An antibody against a GIY-YIG domain-containing protein

A phenylalanine sits in a loop of our target, flanked by a lysine and a glycine, and the antibody we start from gathers around it. The target is a GIY-YIG domain-containing protein from a marine sediment metagenome, and the binder is an antibody Fv.

The target sequence is: MREKTFKNSPKGRSELPSRAGEYILLGKFGNEVYKGRTDNFRRKIKEHHYDKSKIFSYIKIKYGKEYNNDN

The starting antibody is: VH: QVQLVQSGAEVKKPGASVKVSCKASGYTITRYNDHWVRQAPGQRLEWMGWIDLFDGDTKYSQKFQGRVTITRDTSASTAYMELSSLRSEDTAVYYCAGYVFDPDDDDEKLYWGQGTLVTVSS VL: DIQMTQSPSTLSASVGDRVTITCRASQSVYSLLAWYQQKPGKAPKLLIYDAKSLYSGVPSRFSGSGSGTEFTLTISSLQPDDFATYYCQQAYRSPHTFGQGTKVEIK

Backbone model:
């Protein structure tokens, strides 16, 4: 399992991999505000960003073989 | 105005448990999560764990795993930290710290409780 | 656990001095680093979050810099209210560890 953190900015969102795994939305202090699973980080984070139901500044992702449907 | 108000000081004997409350007052708000931090006399601040106030999920520092339980009562806007099997080295001031969204400022805020002194003595 | 080491442990300074405190993380915490001020008998007060961002209501003489493993808190012109203990805290990975503190004392 790999773990990586991205800023919720146009650049940061564009750098998200189109991969499956778990994600955590973080507030501006690094505090967790939401968590979930997805088959595609880039798509799901874009949905959250435009949904505006949650305010978040960072995205932490956990991904690897254990999260792929083919695994 | 949001305030985090903690329960009062406690004196405990070794082996006992203590449960500290942390209640949000003022506006009715949804806190995202509460963190618990303690400080023994003359020592650094020490992070103990946190609770997600929406779903009740918790994470604990491994140092306290098995002795700490953090819970919530959403109807009372209150979180609780319980520490069991107390030892003299657990003598400390215990703080809650709440991460919230403040709609008046349209901004995220961090509030600290006033602290709760727990003294463990034989 | 990520170890946070502050330097110096104690600093003697006069009103008007430029004060610099450093914090080193044992592994990268990206920008998820906060600075707190604490006075005896009081809860910590947040000064800087996200390494460089000034918290609401904090005087502009406080600033933060750094990323990854090396961070600094700077007070551009020390005021009487600034004699206190300062802590860094990483918020990247549980447990969200604090530095050992830096006490800023009157010279």
């Amino acid at each position: 399992m790999r773990e990586k953190t991205f800023k919720n900015s146009p650049k940061g969102r564009s750098e998200l991999p189109s991969r499956a795994g778990e994600y955590i939305l973080l507030g501006k202090f690094g505090n967790e505000v939401y968590k979930g699973r997805t088959d595609n980080f880039r798509r799901k984070i874009k949905e959250h960003h435009y949904d505006k139901s949650k305010i978040f500044s960072y995205i932490k992702i956990k991904y690897g073989k254990e999260y792929n449907n083919d695994n | 105005q949001v305030q985090l108000v903690q329960s009062g000081a406690e004196v405990k004997k070794p082996g006992a448990s203590v449960k500290v409350s942390c209640k949000a007052s003022g506006y009715t708000i949804t806190r995202y999560n509460d963190h618990w931090v303690r400080q023994a006399p003359g020592q650094r601040l020490e992070w103990m764990g946190w609770i997600d106030l929406f779903d009740g999920d918790t994470k604990y520092s491994q140092k306290f795993q098995g002795r700490v339980t953090i819970t919530r009562d959403t109807s009372a806007s209150t979180a609780y930290m319980e520490l069991s099997s107390l030892r003299s080295e657990d003598t400390a001031v215990y703080y809650c710290a709440g991460y919230v969204f403040d709609p008046d400022d349209d901004d995220e805020k961090l509030y600290w409780g006033q602290g709760t002194l727990v003294t463990v003595s034989s | 656990d990520i170890q946070m080491t502050q330097s110096p442990s104690t600093l003697s300074a006069s009103v008007g001095d430029r004060v610099t405190i450093t914090c080193r993380a044992s592994q990268s915490v990206y920008s998820l680093l906060a600075w707190y001020q604490q006075k005896p008998g009081k809860a910590p007060k947040l000064l800087i979050y996200d390494a460089k961002s000034l918290y609401s209501g904090v005087p502009s003489r406080f600033s933060g810099s750094g990323s990854g493993t090396e961070f600094t808190l700077t007070i551009s012109s020390l005021q009487p209210d600034d004699f206190a203990t300062y802590y860094c805290q990483q918020a990247y990975r549980s447990p969200h560890t604090f530095g050992q503190g830096t006490k800023v004392e009157i010279k």

Numbering runs sequentially along each chain, without an antibody numbering scheme. Every structure and outcome here is a model's prediction, and none is a laboratory measurement.

That phenylalanine is target F29. Around it lie heavy-chain Y99 and L110 and light-chain L46, Y49 and Y55. Each trial modifies the best design so far, the parent sequence, and is compared with it.

We begin with heavy-chain N33->L in CDR-H1, where asparagine hydrogen-bonds to the backbone of target E32. Predicted binding is much weaker. The model finds no reliable pose, probably because leucine's side chain cannot make that bond.

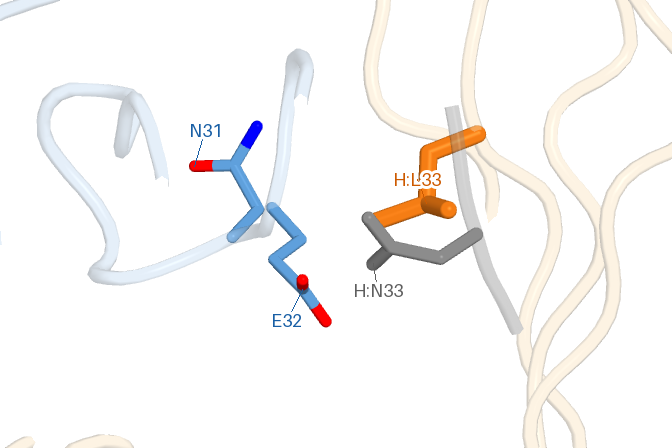
Heavy-chain N33->L near target N31 and E32, with the old side chain gray, the new one orange and target residues blue. Only one of the repeated predictions is pictured each time, with dashes for its possible hydrogen bonds; some don't hold up in repeat predictions, and the text doesn't count them.

The next trial combines heavy-chain N33->L with D107->E and E108->D in CDR-H3. D107 forms a salt bridge with target K28, while E108 rests on G27 and K28 and hydrogen-bonds to the K28 backbone. The calculation strongly disfavors this, again leaving the pose uncertain. Leucine alone could account for that, so we learn little about the acids.

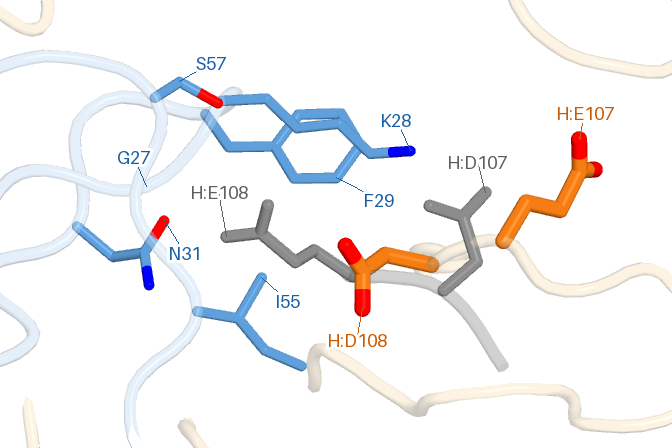
Heavy-chain D107->E and E108->D near target G27, K28, F29, N31, I55 and S57.

Now take light-chain Y55->E and Y92->R. Y55, in CDR-L2, lies against target F29; Y92, in CDR-L3, lies against target K60 and bonds to it through the backbone. Predicted affinity is far lower, and no dependable complex emerges. An acid beside phenylalanine or a positive charge beside lysine could be responsible.

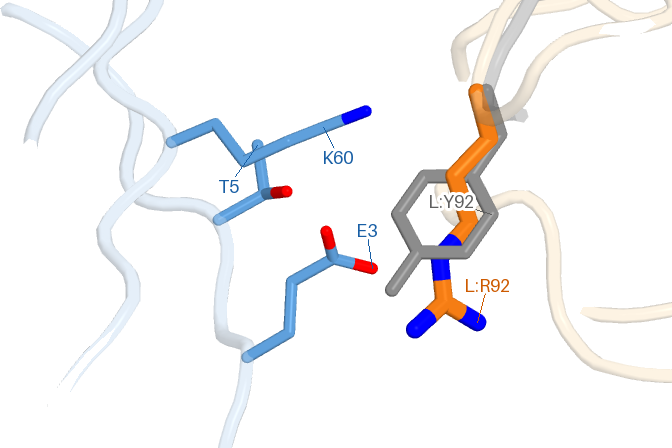
Light-chain Y92->R, laid onto the parent's pose, with target E3, T5 and K60.

Light-chain D50->G removes a CDR-L2 side chain that touches and hydrogen-bonds to target Y58. The replacement is predicted to be helpful and enters the parent sequence. Glycine only grazes target K28 and Y58, while heavy-chain E108 now reaches F29. Perhaps holding a charge there costs more than its hydrogen bond repays.

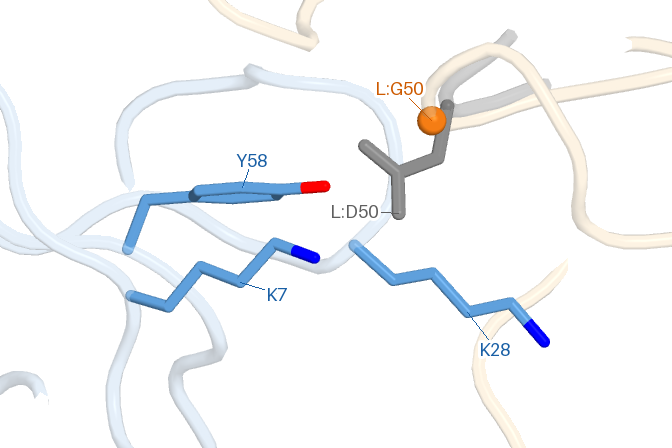
Light-chain D50->G with target K7, K28 and Y58.

Next come heavy-chain N33->Q and F101->Y, with light-chain G50->D. N33 holds the target E32 backbone, F101 in CDR-H3 leans on target I55, and G50 makes only glancing contact. The combination is inferior by the score. Q33 keeps the bond and adds one to target N31, and Y101 still meets I55, but heavy-chain D55 and D57 lose their salt bridges to target K35. That loss or the returning aspartate may explain it.

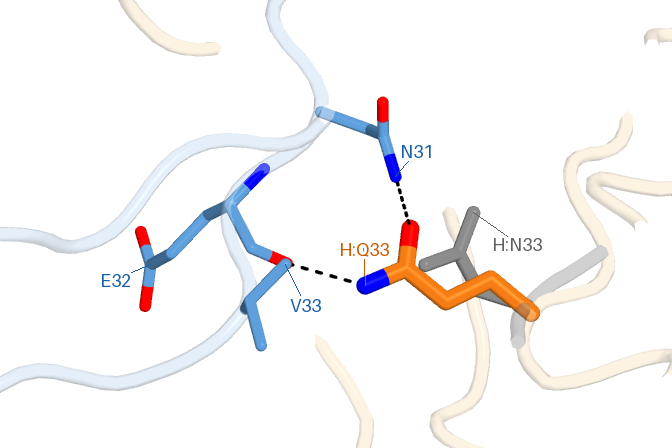
Heavy-chain N33->Q with target N31, E32 and V33, the old binder laid onto the new pose.

We pair the same heavy-chain N33->Q and light-chain G50->D with light-chain H96->W, at a CDR-L3 position with no consistent contact. Predicted binding is weaker. Tryptophan reaches target G30 and N31, Q33 holds the E32 backbone and D50 regains Y58, though heavy-chain D55 loses K35. Both these trials undo the favored glycine, so neither condemns glutamine.

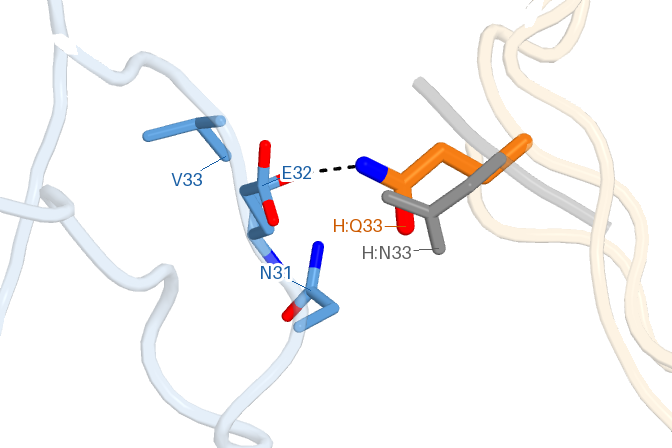
Heavy-chain N33->Q with target N31, E32 and V33.

Light-chain S94->L changes another CDR-L3 residue without a regular partner. It is predicted to be harmless, with no real gain, and we keep the parent sequence. Leucine also stays clear of the target. Heavy-chain D52 gains a salt bridge to target K35, while light-chain Y92 loses its packing on K60.

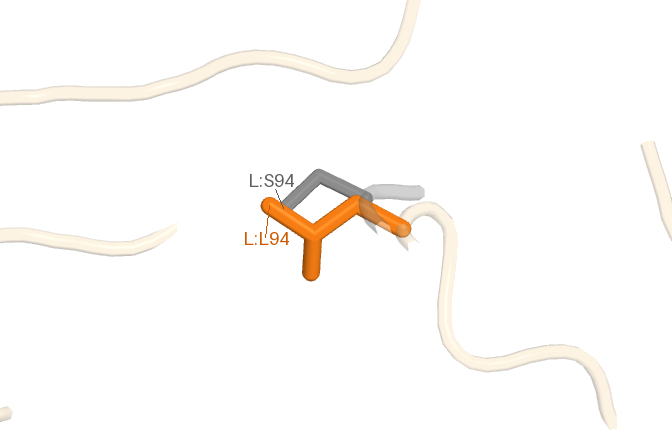
Light-chain S94->L, with no target residue near enough to draw.

Consider heavy-chain F101->Y together with light-chain Y49->E. F101 contacts target I55, and Y49, a framework residue, covers target K28 and F29. The pair is predicted to be very harmful, and the model cannot place the antibody with confidence. The likelier cause is glutamate, which replaces a ring beside F29 with a charge.

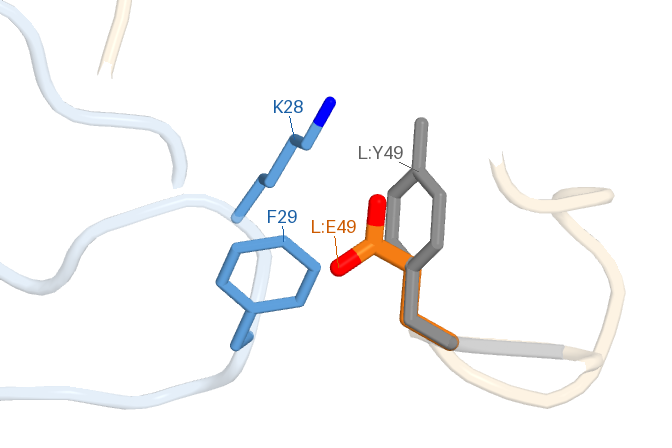
Light-chain Y49->E, laid onto the parent's pose, with target K28 and F29.

The following trial makes heavy-chain D55->S, light-chain S31->Y and light-chain R93->W. D55 in CDR-H2 and R93 in CDR-L3 form salt bridges with target K35 and E3 respectively, while S31 in CDR-L1 brushes target Y58. Predicted affinity is higher, and all three carry forward. S55 and W93 have no stable partners, but Y31 lies against target K7. Light-chain Y30 and L32 pick up target Y58 and G30, and heavy-chain N33 bonds to N31. Broader CDR-L1 packing may outweigh the lost salt bridges, though no replacement is isolated.

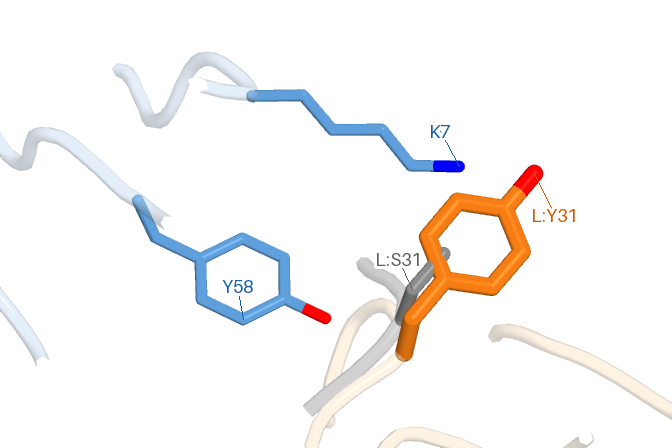
Light-chain S31->Y with target K7 and Y58.

On this parent sequence we try heavy-chain N33->L and light-chain Y31->S. N33 bonds to target N31 and the E32 backbone, and Y31 rests on K7. The result is far inferior by the score. Leucine merely touches N31, serine skims Y58, and light-chain Y30 and L32 surrender their new contacts. Both chains lose their hold, so either replacement could contribute.

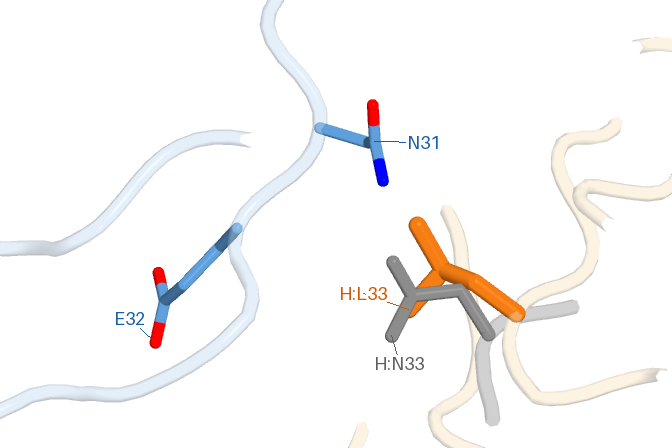
Heavy-chain N33->L with target N31 and E32.

Now we make heavy-chain L110->D and light-chain Y92->I. L110 in CDR-H3 presses on target F29; Y92 touches and hydrogen-bonds to both target T5 and K60. The calculation disfavors the pair. D110 remains against F29, where a charge is probably unwelcome. I92 still touches T5 and keeps the backbone bond to K60, but loses the T5 hydrogen bond and the K60 packing.

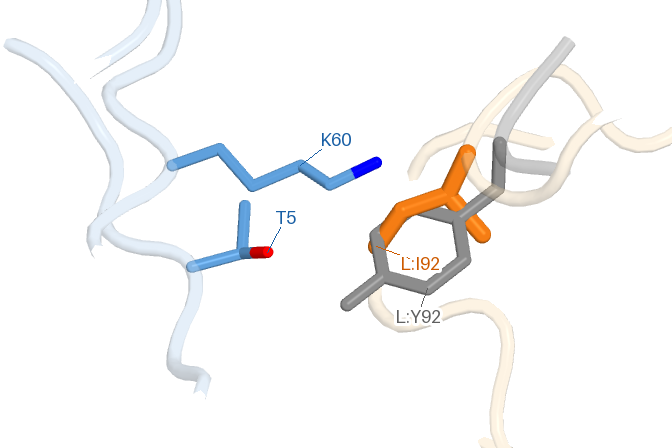
Light-chain Y92->I with target T5 and K60.

Heavy-chain Y99->Q and light-chain Y30->K each exchange a tyrosine. Y99 in CDR-H3 sits against target F29 and N31, and Y30 in CDR-L1 against target T5 and Y58. Predicted binding is much weaker, with no trustworthy pose. Flexible polar side chains presumably substitute poorly for broad rings, but we cannot say which loss matters more.

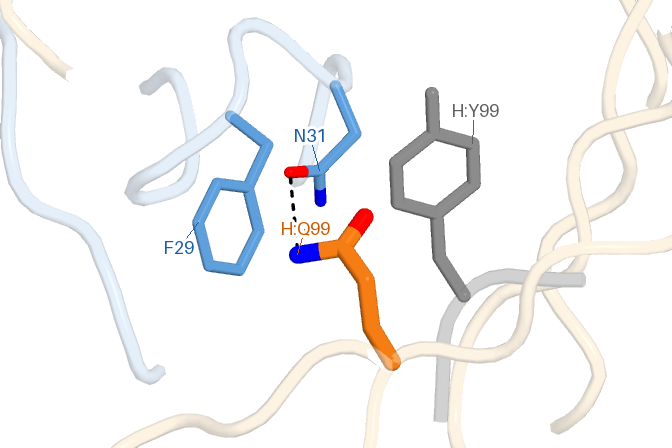
Heavy-chain Y99->Q with target F29 and N31.

Back in CDR-H1, we combine heavy-chain Y32->F and N33->Q. Y32 only brushes target N31 and V33, while N33 bonds to N31 and the E32 backbone. The calculation favors this pair, which joins the parent sequence. Glutamine preserves both bonds, and F32 has no lasting contact. Heavy-chain R31 now lies on target V33 and bonds to the I55 backbone, and heavy-chain K59 pairs with E32. The benefit may come from the loop settling differently.

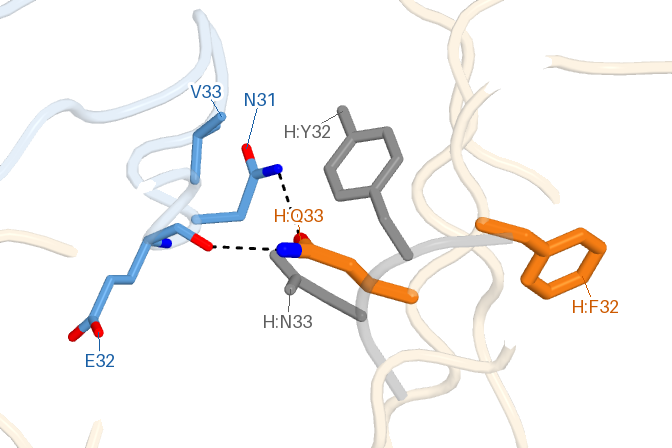
Heavy-chain Y32->F and N33->Q with target N31, E32 and V33.

We then test heavy-chain F101->Y alone, against target I55. Predicted affinity is essentially unchanged, and phenylalanine stays. Tyrosine makes the same contact, suggesting that either ring serves. That supports our suspicion of light-chain Y49->E earlier.

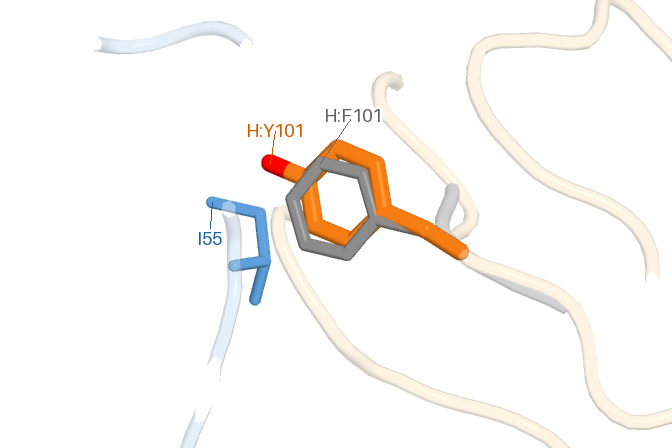
Heavy-chain F101->Y with target I55.

Next are light-chain Y92->D and H96->T. Y92 engages target T5 and K60, while H96 grazes target G30. This variant is superior by the score and becomes the parent sequence. T96 stands clear of the target. D92 retains the hydrogen bonds to T5 and K60 and adds a salt bridge with that lysine. Light-chain Y30 extends onto target F6 and K7, bonding to the K7 backbone, although heavy-chain Q33 loses its bond to N31. Charge pairing is a plausible reason, consistent with the arginine and isoleucine trials, but threonine may contribute.

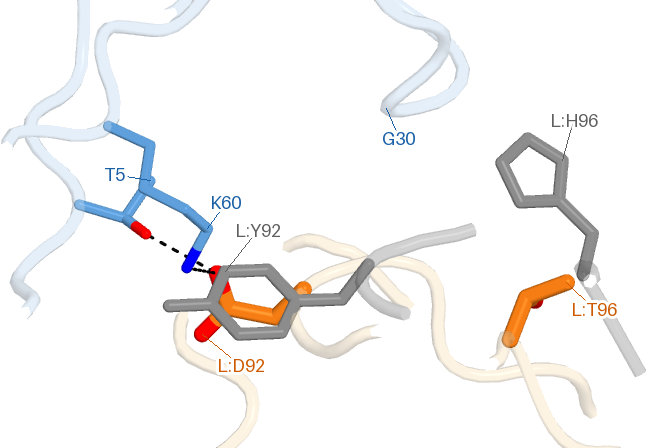
Light-chain Y92->D and H96->T with target T5, G30 and K60.

In CDR-L1 we try light-chain Y31->S and L32->Y, whose current side chains touch target K7 and Y58 respectively. Predicted affinity is far lower. Y32 spreads across target L26, G30 and Y58, yet S31 only skims Y58, and light-chain Y30 loses F6 and K7. The new packing apparently fails to compensate for leaving that strand.

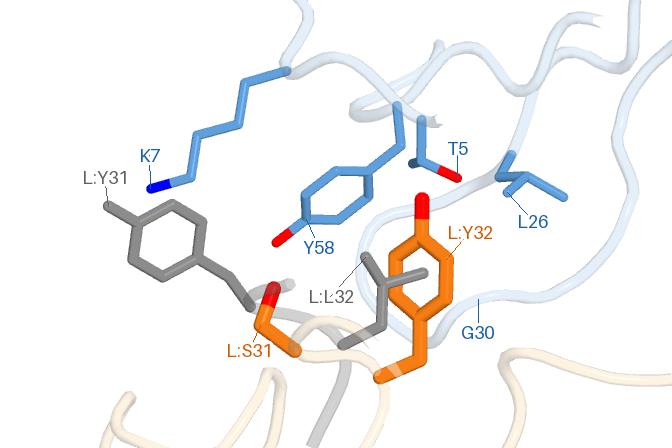
Light-chain Y31->S and L32->Y with target T5, K7, L26, G30 and Y58.

Light-chain L32->F comes with light-chain W93->R. L32 touches target Y58, and W93 now rests on target E3. Together they are predicted to be very harmful. F32 contacts target T5, L26, G30 and Y58, while R93 pairs with E3 but approaches the like-charged K60. Light-chain Y30 again loses F6 and K7, this time with Y31 present. A ring at position 32 may therefore displace it, though neither trial tests that alone.

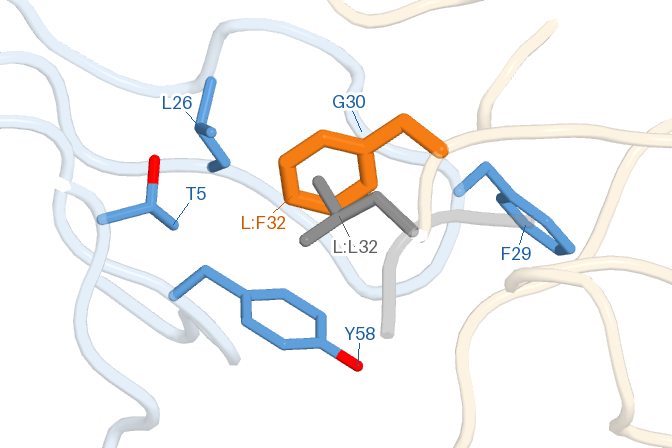
Light-chain L32->F with target T5, L26, F29, G30 and Y58.

The best design overall carries heavy-chain Y32->F, N33->Q and D55->S, and light-chain S31->Y, D50->G, Y92->D, R93->W and H96->T. It is far superior to the start by the score, and its interface is modelled with confidence.

Its sequence is: VH: QVQLVQSGAEVKKPGASVKVSCKASGYTITRFQDHWVRQAPGQRLEWMGWIDLFSGDTKYSQKFQGRVTITRDTSASTAYMELSSLRSEDTAVYYCAGYVFDPDDDDEKLYWGQGTLVTVSS VL: DIQMTQSPSTLSASVGDRVTITCRASQSVYYLLAWYQQKPGKAPKLLIYGAKSLYSGVPSRFSGSGSGTEFTLTISSLQPDDFATYYCQQADWSPTTFGQGTKVEIK

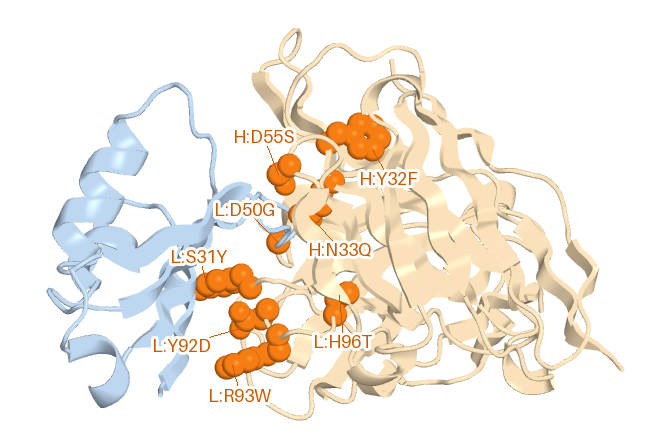
The final complex, with the target pale blue, the binder pale orange and side chains that differ from the start as orange spheres.

So what does this target want? The predictions favor aromatic and hydrophobic side chains around its F29, supplied by heavy-chain Y99 and L110 and light-chain L46, Y49 and Y55. Beside that patch, acidic heavy-chain D107 and E108 hold target K28. The target's E32 backbone is best met by an amide, asparagine or glutamine, at heavy-chain 33, while its I55 accepts phenylalanine or tyrosine at heavy-chain 101.

Along the target's strands, the favored arrangement has tyrosines at light-chain 30 and 31 covering T5 through K7, leucine at 32 and glycine at 50 near Y58, and aspartate at 92 facing K60. Salt bridges to target K35 and E3 appear dispensable.

The predictions argue against leucine at heavy-chain 33 and, less directly because the replacements come in groups, against charged or polar substitutes around F29, positive charge near K60 and rings at light-chain 32. Extra contacts at one position can coincide with losses next door, so judge each replacement by the whole interface.